Client: A cysteine in a loop stands out at this site on my target, a DNA-binding protein from Bacillales.

The target sequence is MSNITIHIDETFMNKLIEYKLENLLKNYERQYASVGIKDLVTLTGLSKSTLQNKIVCEPEIVEVTRRIGSRLIYLYPQVLEAYQKVINRIGV

My starting minibinder is SEREEALEELARLFREAANASGRERSRLLREAIDVYDRAAERGIANREFFKALVMAEDILEDLQ

Backbone model:
Amino acid sequence: MSNITIHIDETFMNKLIEYKLENLLKNYERQYASVGIKDLVTLTGLSKSTLQNKIVCEPEIVEVTRRIGSRLIYLYPQVLEAYQKVINRIGV
Amino acid sequence: SEREEALEELARLFREAANASGRERSRLLREAIDVYDRAAERGIANREFFKALVMAEDILEDLQ
Repeated sequence: MSNITIHIDETFMNKLIEYKLENLLKNYERQYASVGIKDLVTLTGLSKSTLQNKIVCEPEIVEVTRRIGSRLIYLYPQVLEAYQKVINRIGV
Repeated sequence: SEREEALEELARLFREAANASGRERSRLLREAIDVYDRAAERGIANREFFKALVMAEDILEDLQ
């Protein structure tokens, strides 16, 4: 039982490594992808009002915020790490 | 101070935009974004300025 579990875990780890390598190659072609506020609603589960009033003004999010004309965009996937930092600081 | 004067200008622009519509509202909100840009360039933009930027962008998106 345990040897089978260990073997399955190692195979699973190898597939995760391959998945990450494939994603890195795809992201190299899609570097600097970004998302808008509506995408942040989907990704975080928070309302737009909560995001705009309490989250996106935090320094970690501001650092990954960019603007094209009047539109605000958030670097993806960097905004996910920034969001975790905000939640860890505020929520803890 | 220079920061407080800029924040008062933002507040004025938002009040005027609330009483305007169409292209005039859009113009006023883009002017607010220009105030933000100058504040950021001068190093005086803070959380209140960024909140104004977020609000202006949101309203402009709804106008399109």

Consultant: That cysteine is the target's C57. In the starting model, the binder's third helix lies against it and reaches across to the target's strand residues R67, R71 and L72, with support from the second helix. Every structure and outcome here is a computed prediction, not a laboratory measurement.

Client: Assess whether I33F+R47T in the binder damages binding.

Consultant: It does; predicted binding suffers. The binder's I33 rests against the target's S70, while its R47 touches C57 and forms a salt bridge with E58. The mutant has no reliable docked position. Threonine cannot supply that charge and phenylalanine adds bulk, but either could be responsible.

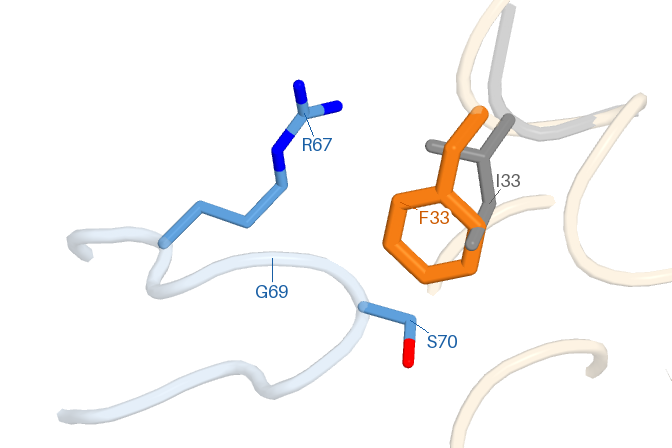
I33F is shown near the target's R67, G69 and S70, with the old side chain gray, the new one orange and target residues blue. Each close-up shows one of several predicted models, with close polar atoms joined by dashes; a bond that most other predictions lack is treated as absent in the text.

Client: Does E57D strengthen binding?

Consultant: No, predicted binding gets weaker. The binder's E57 lies along the target's S70, R71 and L72, and with aspartate the placement becomes uncertain. The charge is unchanged, so the shorter reach may be the problem.

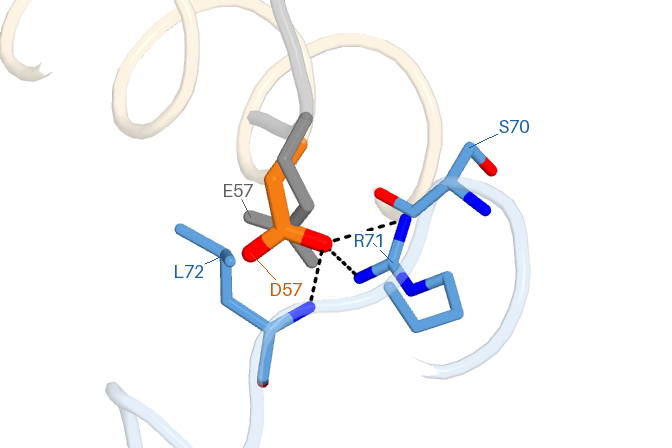
E57D appears with the target's S70, R71 and L72.

Client: Would D37Y tighten or loosen the grip?

Consultant: Loosen it greatly, the prediction says. D37, on the binder's second helix, forms a salt bridge with the target's R67. A bulky, neutral tyrosine cannot replace that pairing, which may be why no convincing complex emerges.

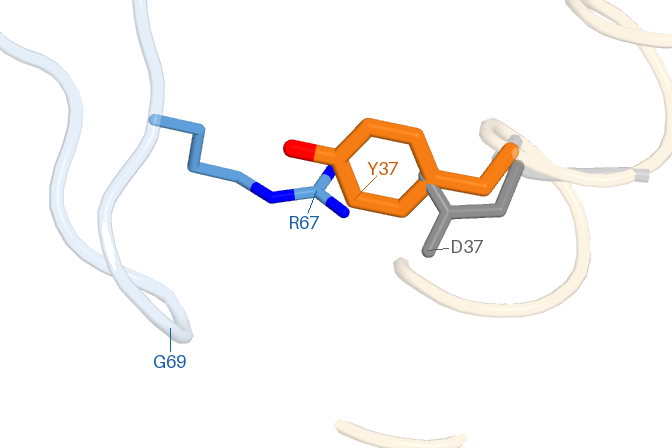
D37Y is laid onto the earlier design's pose, near the target's R67 and G69.

Client: Tell me whether A11I+V54I tends to improve or spoil binding.

Consultant: It tends to spoil it in the model, leaving the docking uncertain. The binder's V54 nestles among the target's Q52, V56 and L72, while A11, on the first helix, has no lasting target contact. Isoleucine could crowd the interface at 54 or disturb the binder's fold at 11.

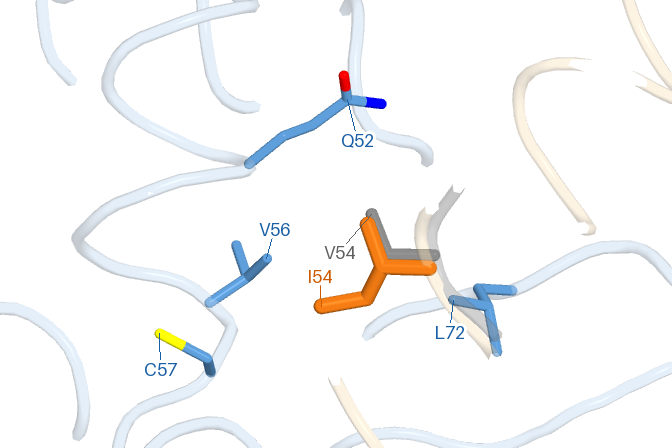
V54I is shown among the target's Q52, V56, C57 and L72.

Client: Assess whether E61A damages binding.

Consultant: It doesn't; predicted binding is stable. The binder's E61 forms a salt bridge with the target's R71, which alanine only grazes. That bridge seems dispensable here, but with no gain the starting design stays.

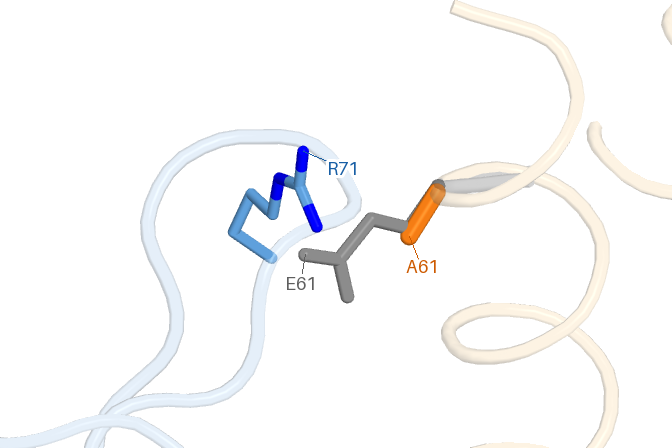
E61A appears beside the target's R71.

Client: Does M55K strengthen binding?

Consultant: Yes, it strengthens predicted binding and gives the best design so far. Neither side chain at this third-helix position contacts the target consistently, but the binder's E57 gains a salt bridge with the target's R71. The benefit may be indirect.

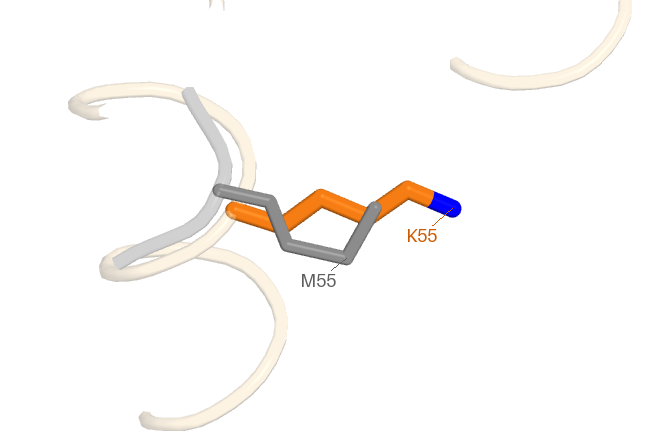
M55K is shown with no target residue close enough to draw.

Client: With M55K kept, would K51I tighten or loosen the grip?

Consultant: Tighten it, by prediction, so it joins the best design so far. The binder's K51 touches the target's C57, and isoleucine touches N53 as well. A branched, nonpolar side chain plausibly fits this surface more snugly. Nearby, the binder's F50 reaches the target's V56, and K55 hydrogen-bonds to N53. The binder's D58 shifts its packing from the target's Q52 to K48.

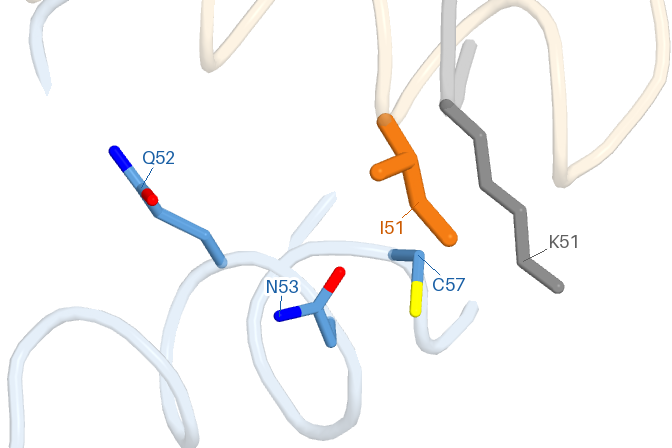
K51I is shown with the target's Q52, N53 and C57.

Client: Tell me whether E57D tends to improve or spoil binding on this new background.

Consultant: It tends to spoil predicted binding. Like glutamate, the binder's D57 lies against the target's R71 and L72, and it shows a salt bridge to R71 and a hydrogen bond to the L72 backbone. However, the binder's I33 loses the target's S70. Perhaps the shorter side chain makes its bonds at a cost to the fit elsewhere.

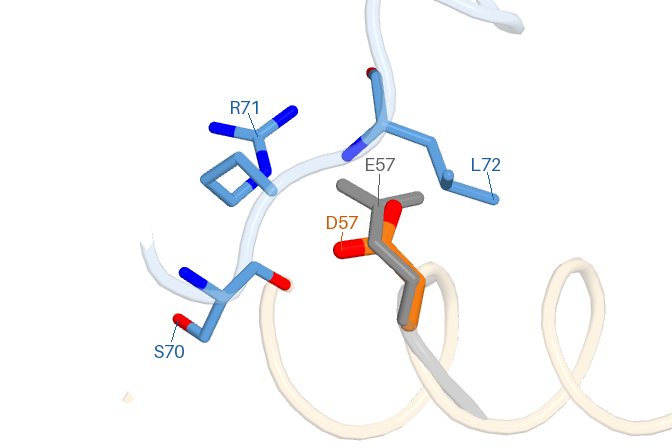
E57D is drawn beside the target's S70, R71 and L72.

Client: Assess whether D37E+F50Y damages binding.

Consultant: It does; predicted binding suffers badly, with no dependable docking. The binder's D37 pairs with the target's R67, and F50 covers V56, C57, V62 and T65. A longer acid might misalign the salt bridge, or the added hydroxyl might fit poorly in this design; the pair cannot tell us which.

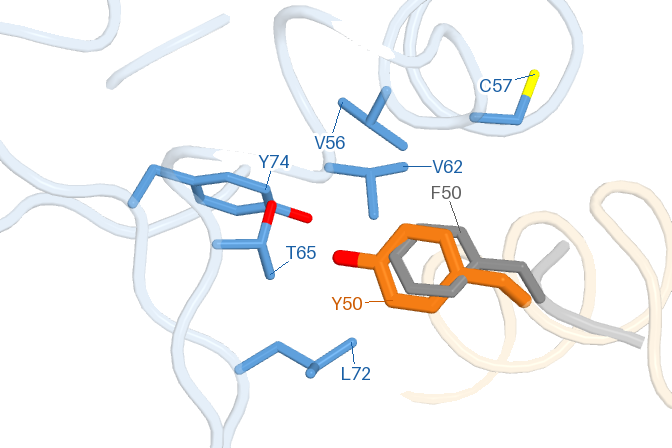
F50Y is laid onto the earlier design's pose, near the target's V56, C57, V62, T65, L72 and Y74.

Client: Does R30H+F50L strengthen binding?

Consultant: Yes, predicted binding strengthens, and both carry into the best design so far. On the binder's second helix, H30 brushes the target's S70, where arginine had no regular contact. L50 keeps only the target's C57 from phenylalanine's patch, while the binder's R47 gains a hydrogen bond to the target's N53 backbone. The helix may settle differently, though neither mutation can be credited alone.

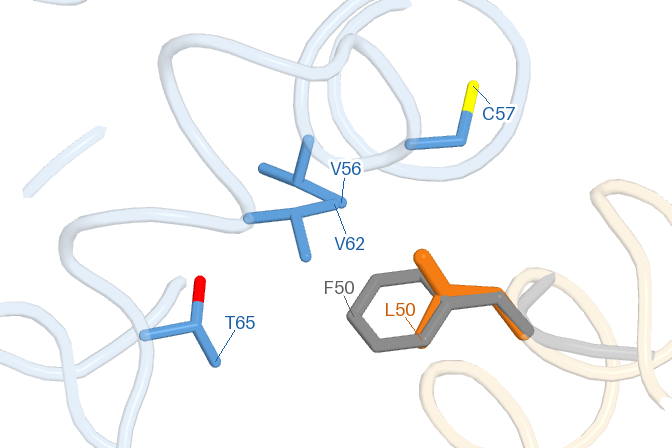
F50L appears with the target's V56, C57, V62 and T65.

Client: Would I33R+E57Q tighten or loosen the grip?

Consultant: Loosen it sharply in the model, which finds no trustworthy placement. The binder's I33 touches the target's S70, and its E57 forms a salt bridge with R71. Removing that acid and adding a positive charge near the target's arginines could both hurt.

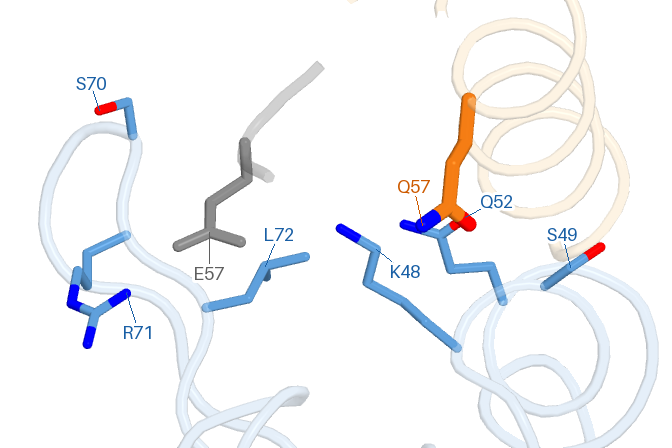
E57Q is laid onto the earlier design's pose, with the target's K48, S49, Q52, S70, R71 and L72.

Client: Tell me whether E57D alone tends to improve or spoil binding now.

Consultant: It tends to spoil predicted binding, this time severely. The binder's E57 lies against the target's R71 and L72 and pairs with R71's charge, whereas the aspartate mutant has no settled position. Again, length appears to matter.

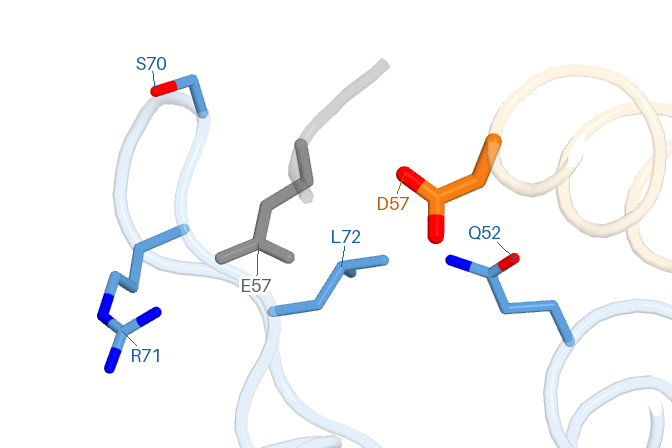
E57D is laid onto the earlier design's pose, near the target's Q52, S70, R71 and L72.

Client: Assess whether E41A+L50Y damages binding.

Consultant: It doesn't; predicted binding improves, making this the best design so far. The binder's L50 touches the target's C57, and tyrosine extends to V62, plausibly covering more nonpolar surface. Position 41, on the second helix, makes no persistent target contact either way, but could contribute indirectly. Tyrosine's earlier poor showing came with D37E and a different background.

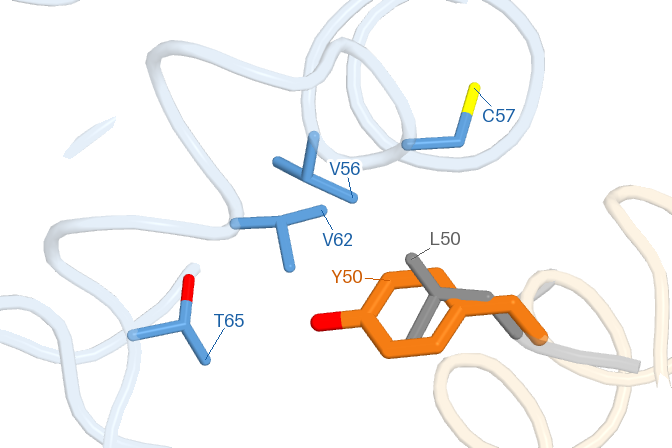
L50Y is shown with the target's V56, C57, V62 and T65.

Client: Does E5R+L29A strengthen binding?

Consultant: No, predicted binding stays about the same, and neither is kept. These positions, on the binder's first and second helices, do not engage the target before or after. The binder's E61 stops resting against the target's R71, at no evident cost.

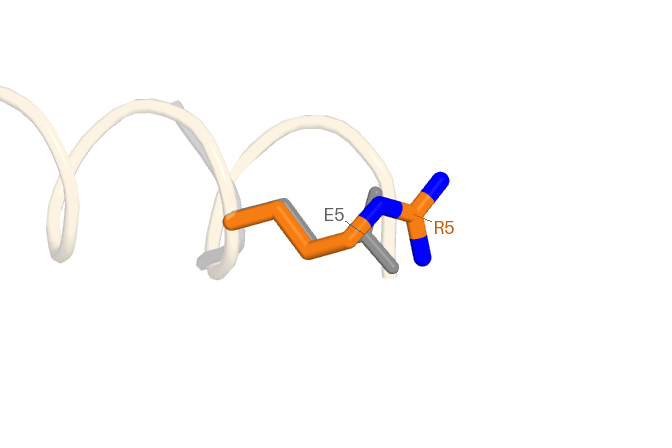
E5R is shown without any target residue in drawing range.

Client: Would N19A tighten or loosen the grip?

Consultant: Neither, likely, in the prediction, so it is left out. Asparagine and alanine at this spot on the binder's first helix both lack stable target contacts.

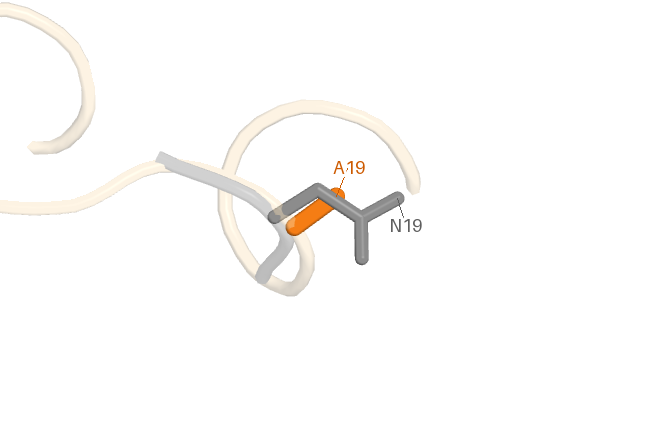
N19A appears with no target residue near enough to include.

Client: Tell me whether R47K+E57D tends to improve or spoil binding.

Consultant: It tends to spoil modelled binding. The binder's K47 keeps the contact with the target's C57 and the bridge to E58, but loses arginine's hydrogen bond to the N53 backbone. D57 still touches the target's R71 and L72, but trades the R71 salt bridge for a hydrogen bond to the L72 backbone. Its earlier results make E57D the likelier cause.

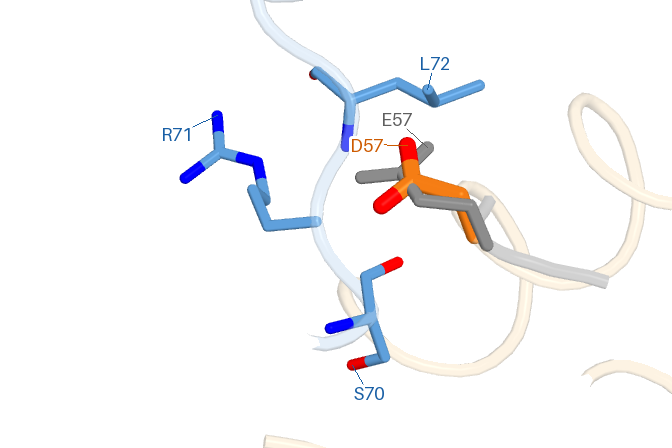
E57D is shown next to the target's S70, R71 and L72.

Client: Assess whether E16Q+R47K damages binding.

Consultant: It doesn't; predicted binding is stable, and the best design so far stands. The binder's position 16, on the first helix, has no consistent target contact either way. K47 again holds the target's C57 and E58 without the N53 bond. That bond therefore seems optional, which points further to E57D in the previous mutant.

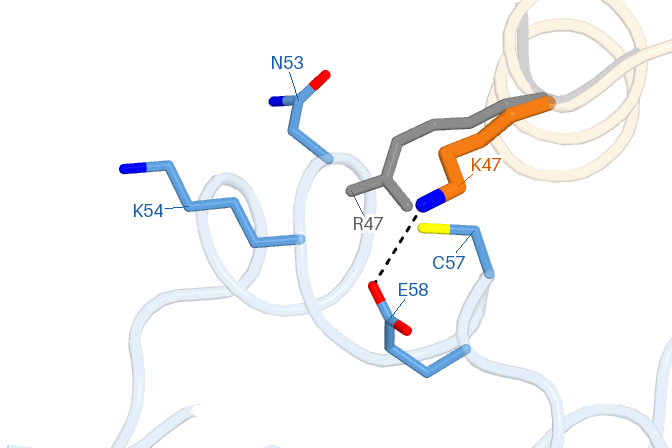
R47K appears with the target's N53, K54, C57 and E58.

Client: Does Y50L+L60M strengthen binding?

Consultant: No, predicted binding gets much weaker, and the docking becomes unreliable. The binder's Y50 covers the target's C57 and V62, while L60, further along the third helix, just skims S70. Leucine served at 50 in an earlier design, so losing the ring is not a sufficient explanation; methionine or the changed background may matter.

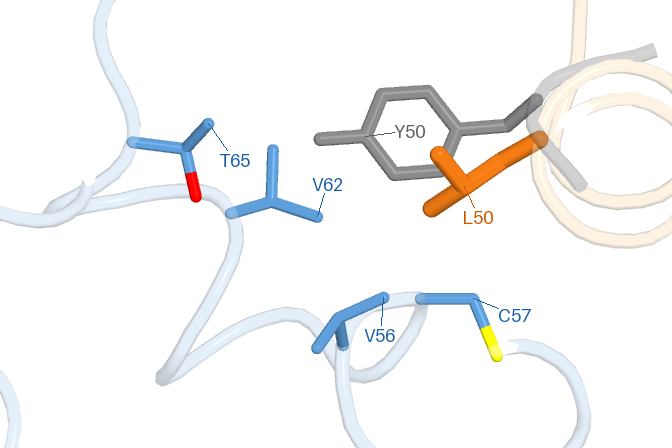
Y50L is laid onto the earlier design's pose, by the target's V56, C57, V62 and T65.

Client: Would Y36F tighten or loosen the grip?

Consultant: Loosen it, according to the model. Either ring on the binder's second helix makes only glancing contact with the target's R67, yet the binder's D62 loses a salt bridge with the target's K38. The local contacts don't explain why removing a hydroxyl does this.

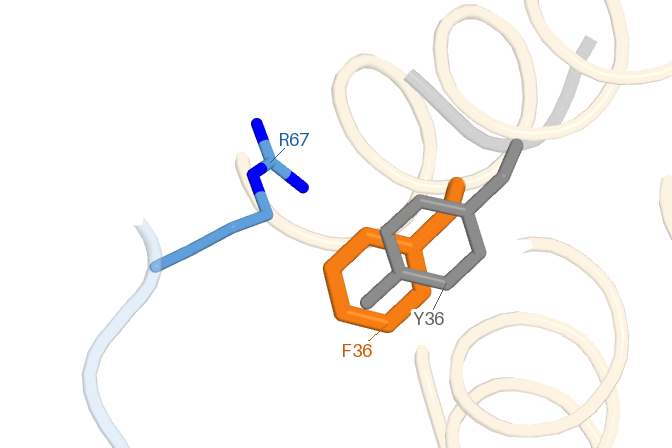
Y36F is shown beside the target's R67.

Client: Which design is best overall?

Consultant: The one carrying R30H+E41A+F50Y+K51I+M55K. It is predicted to bind far better than the start, with a confidently modelled interface.

Its sequence is SEREEALEELARLFREAANASGRERSRLLHEAIDVYDRAAARGIANREFYIALVKAEDILEDLQ

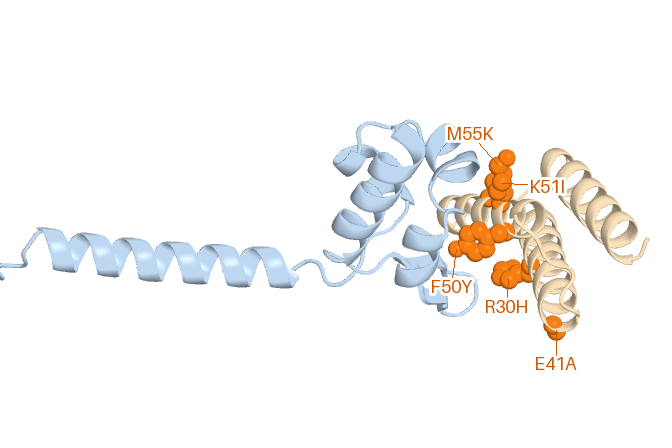
The final complex has the target in pale blue and the binder in pale orange, with side chains that differ from the start as orange spheres.

Client: What does this target want from a binder?

Consultant: The predictions favor a helix with a largely nonpolar middle, flanked by matching charges. Around the target's C57, they favor isoleucine at binder position 51 and a ring or leucine at 50, depending on context; the best design uses tyrosine. The binder's L53 and V54 cover the target's L72, and I33 meets S70.

For the target's positive residues, the favored binder has acids: D37 for R67, E57 for R71, D58 for K48 and D62 for K38, although 58 and 62 are never varied here. The binder's E61 looks less important. Arginine or lysine at 47 complements the target's E58, and lysine is favored at 55, beside the target's N53.

The predictions argue against shortening the binder's E57 to aspartate, putting tyrosine at 37 or removing the hydroxyl from Y36. Larger side chains at 33 and 54 also warrant caution, though that evidence comes only from paired mutations.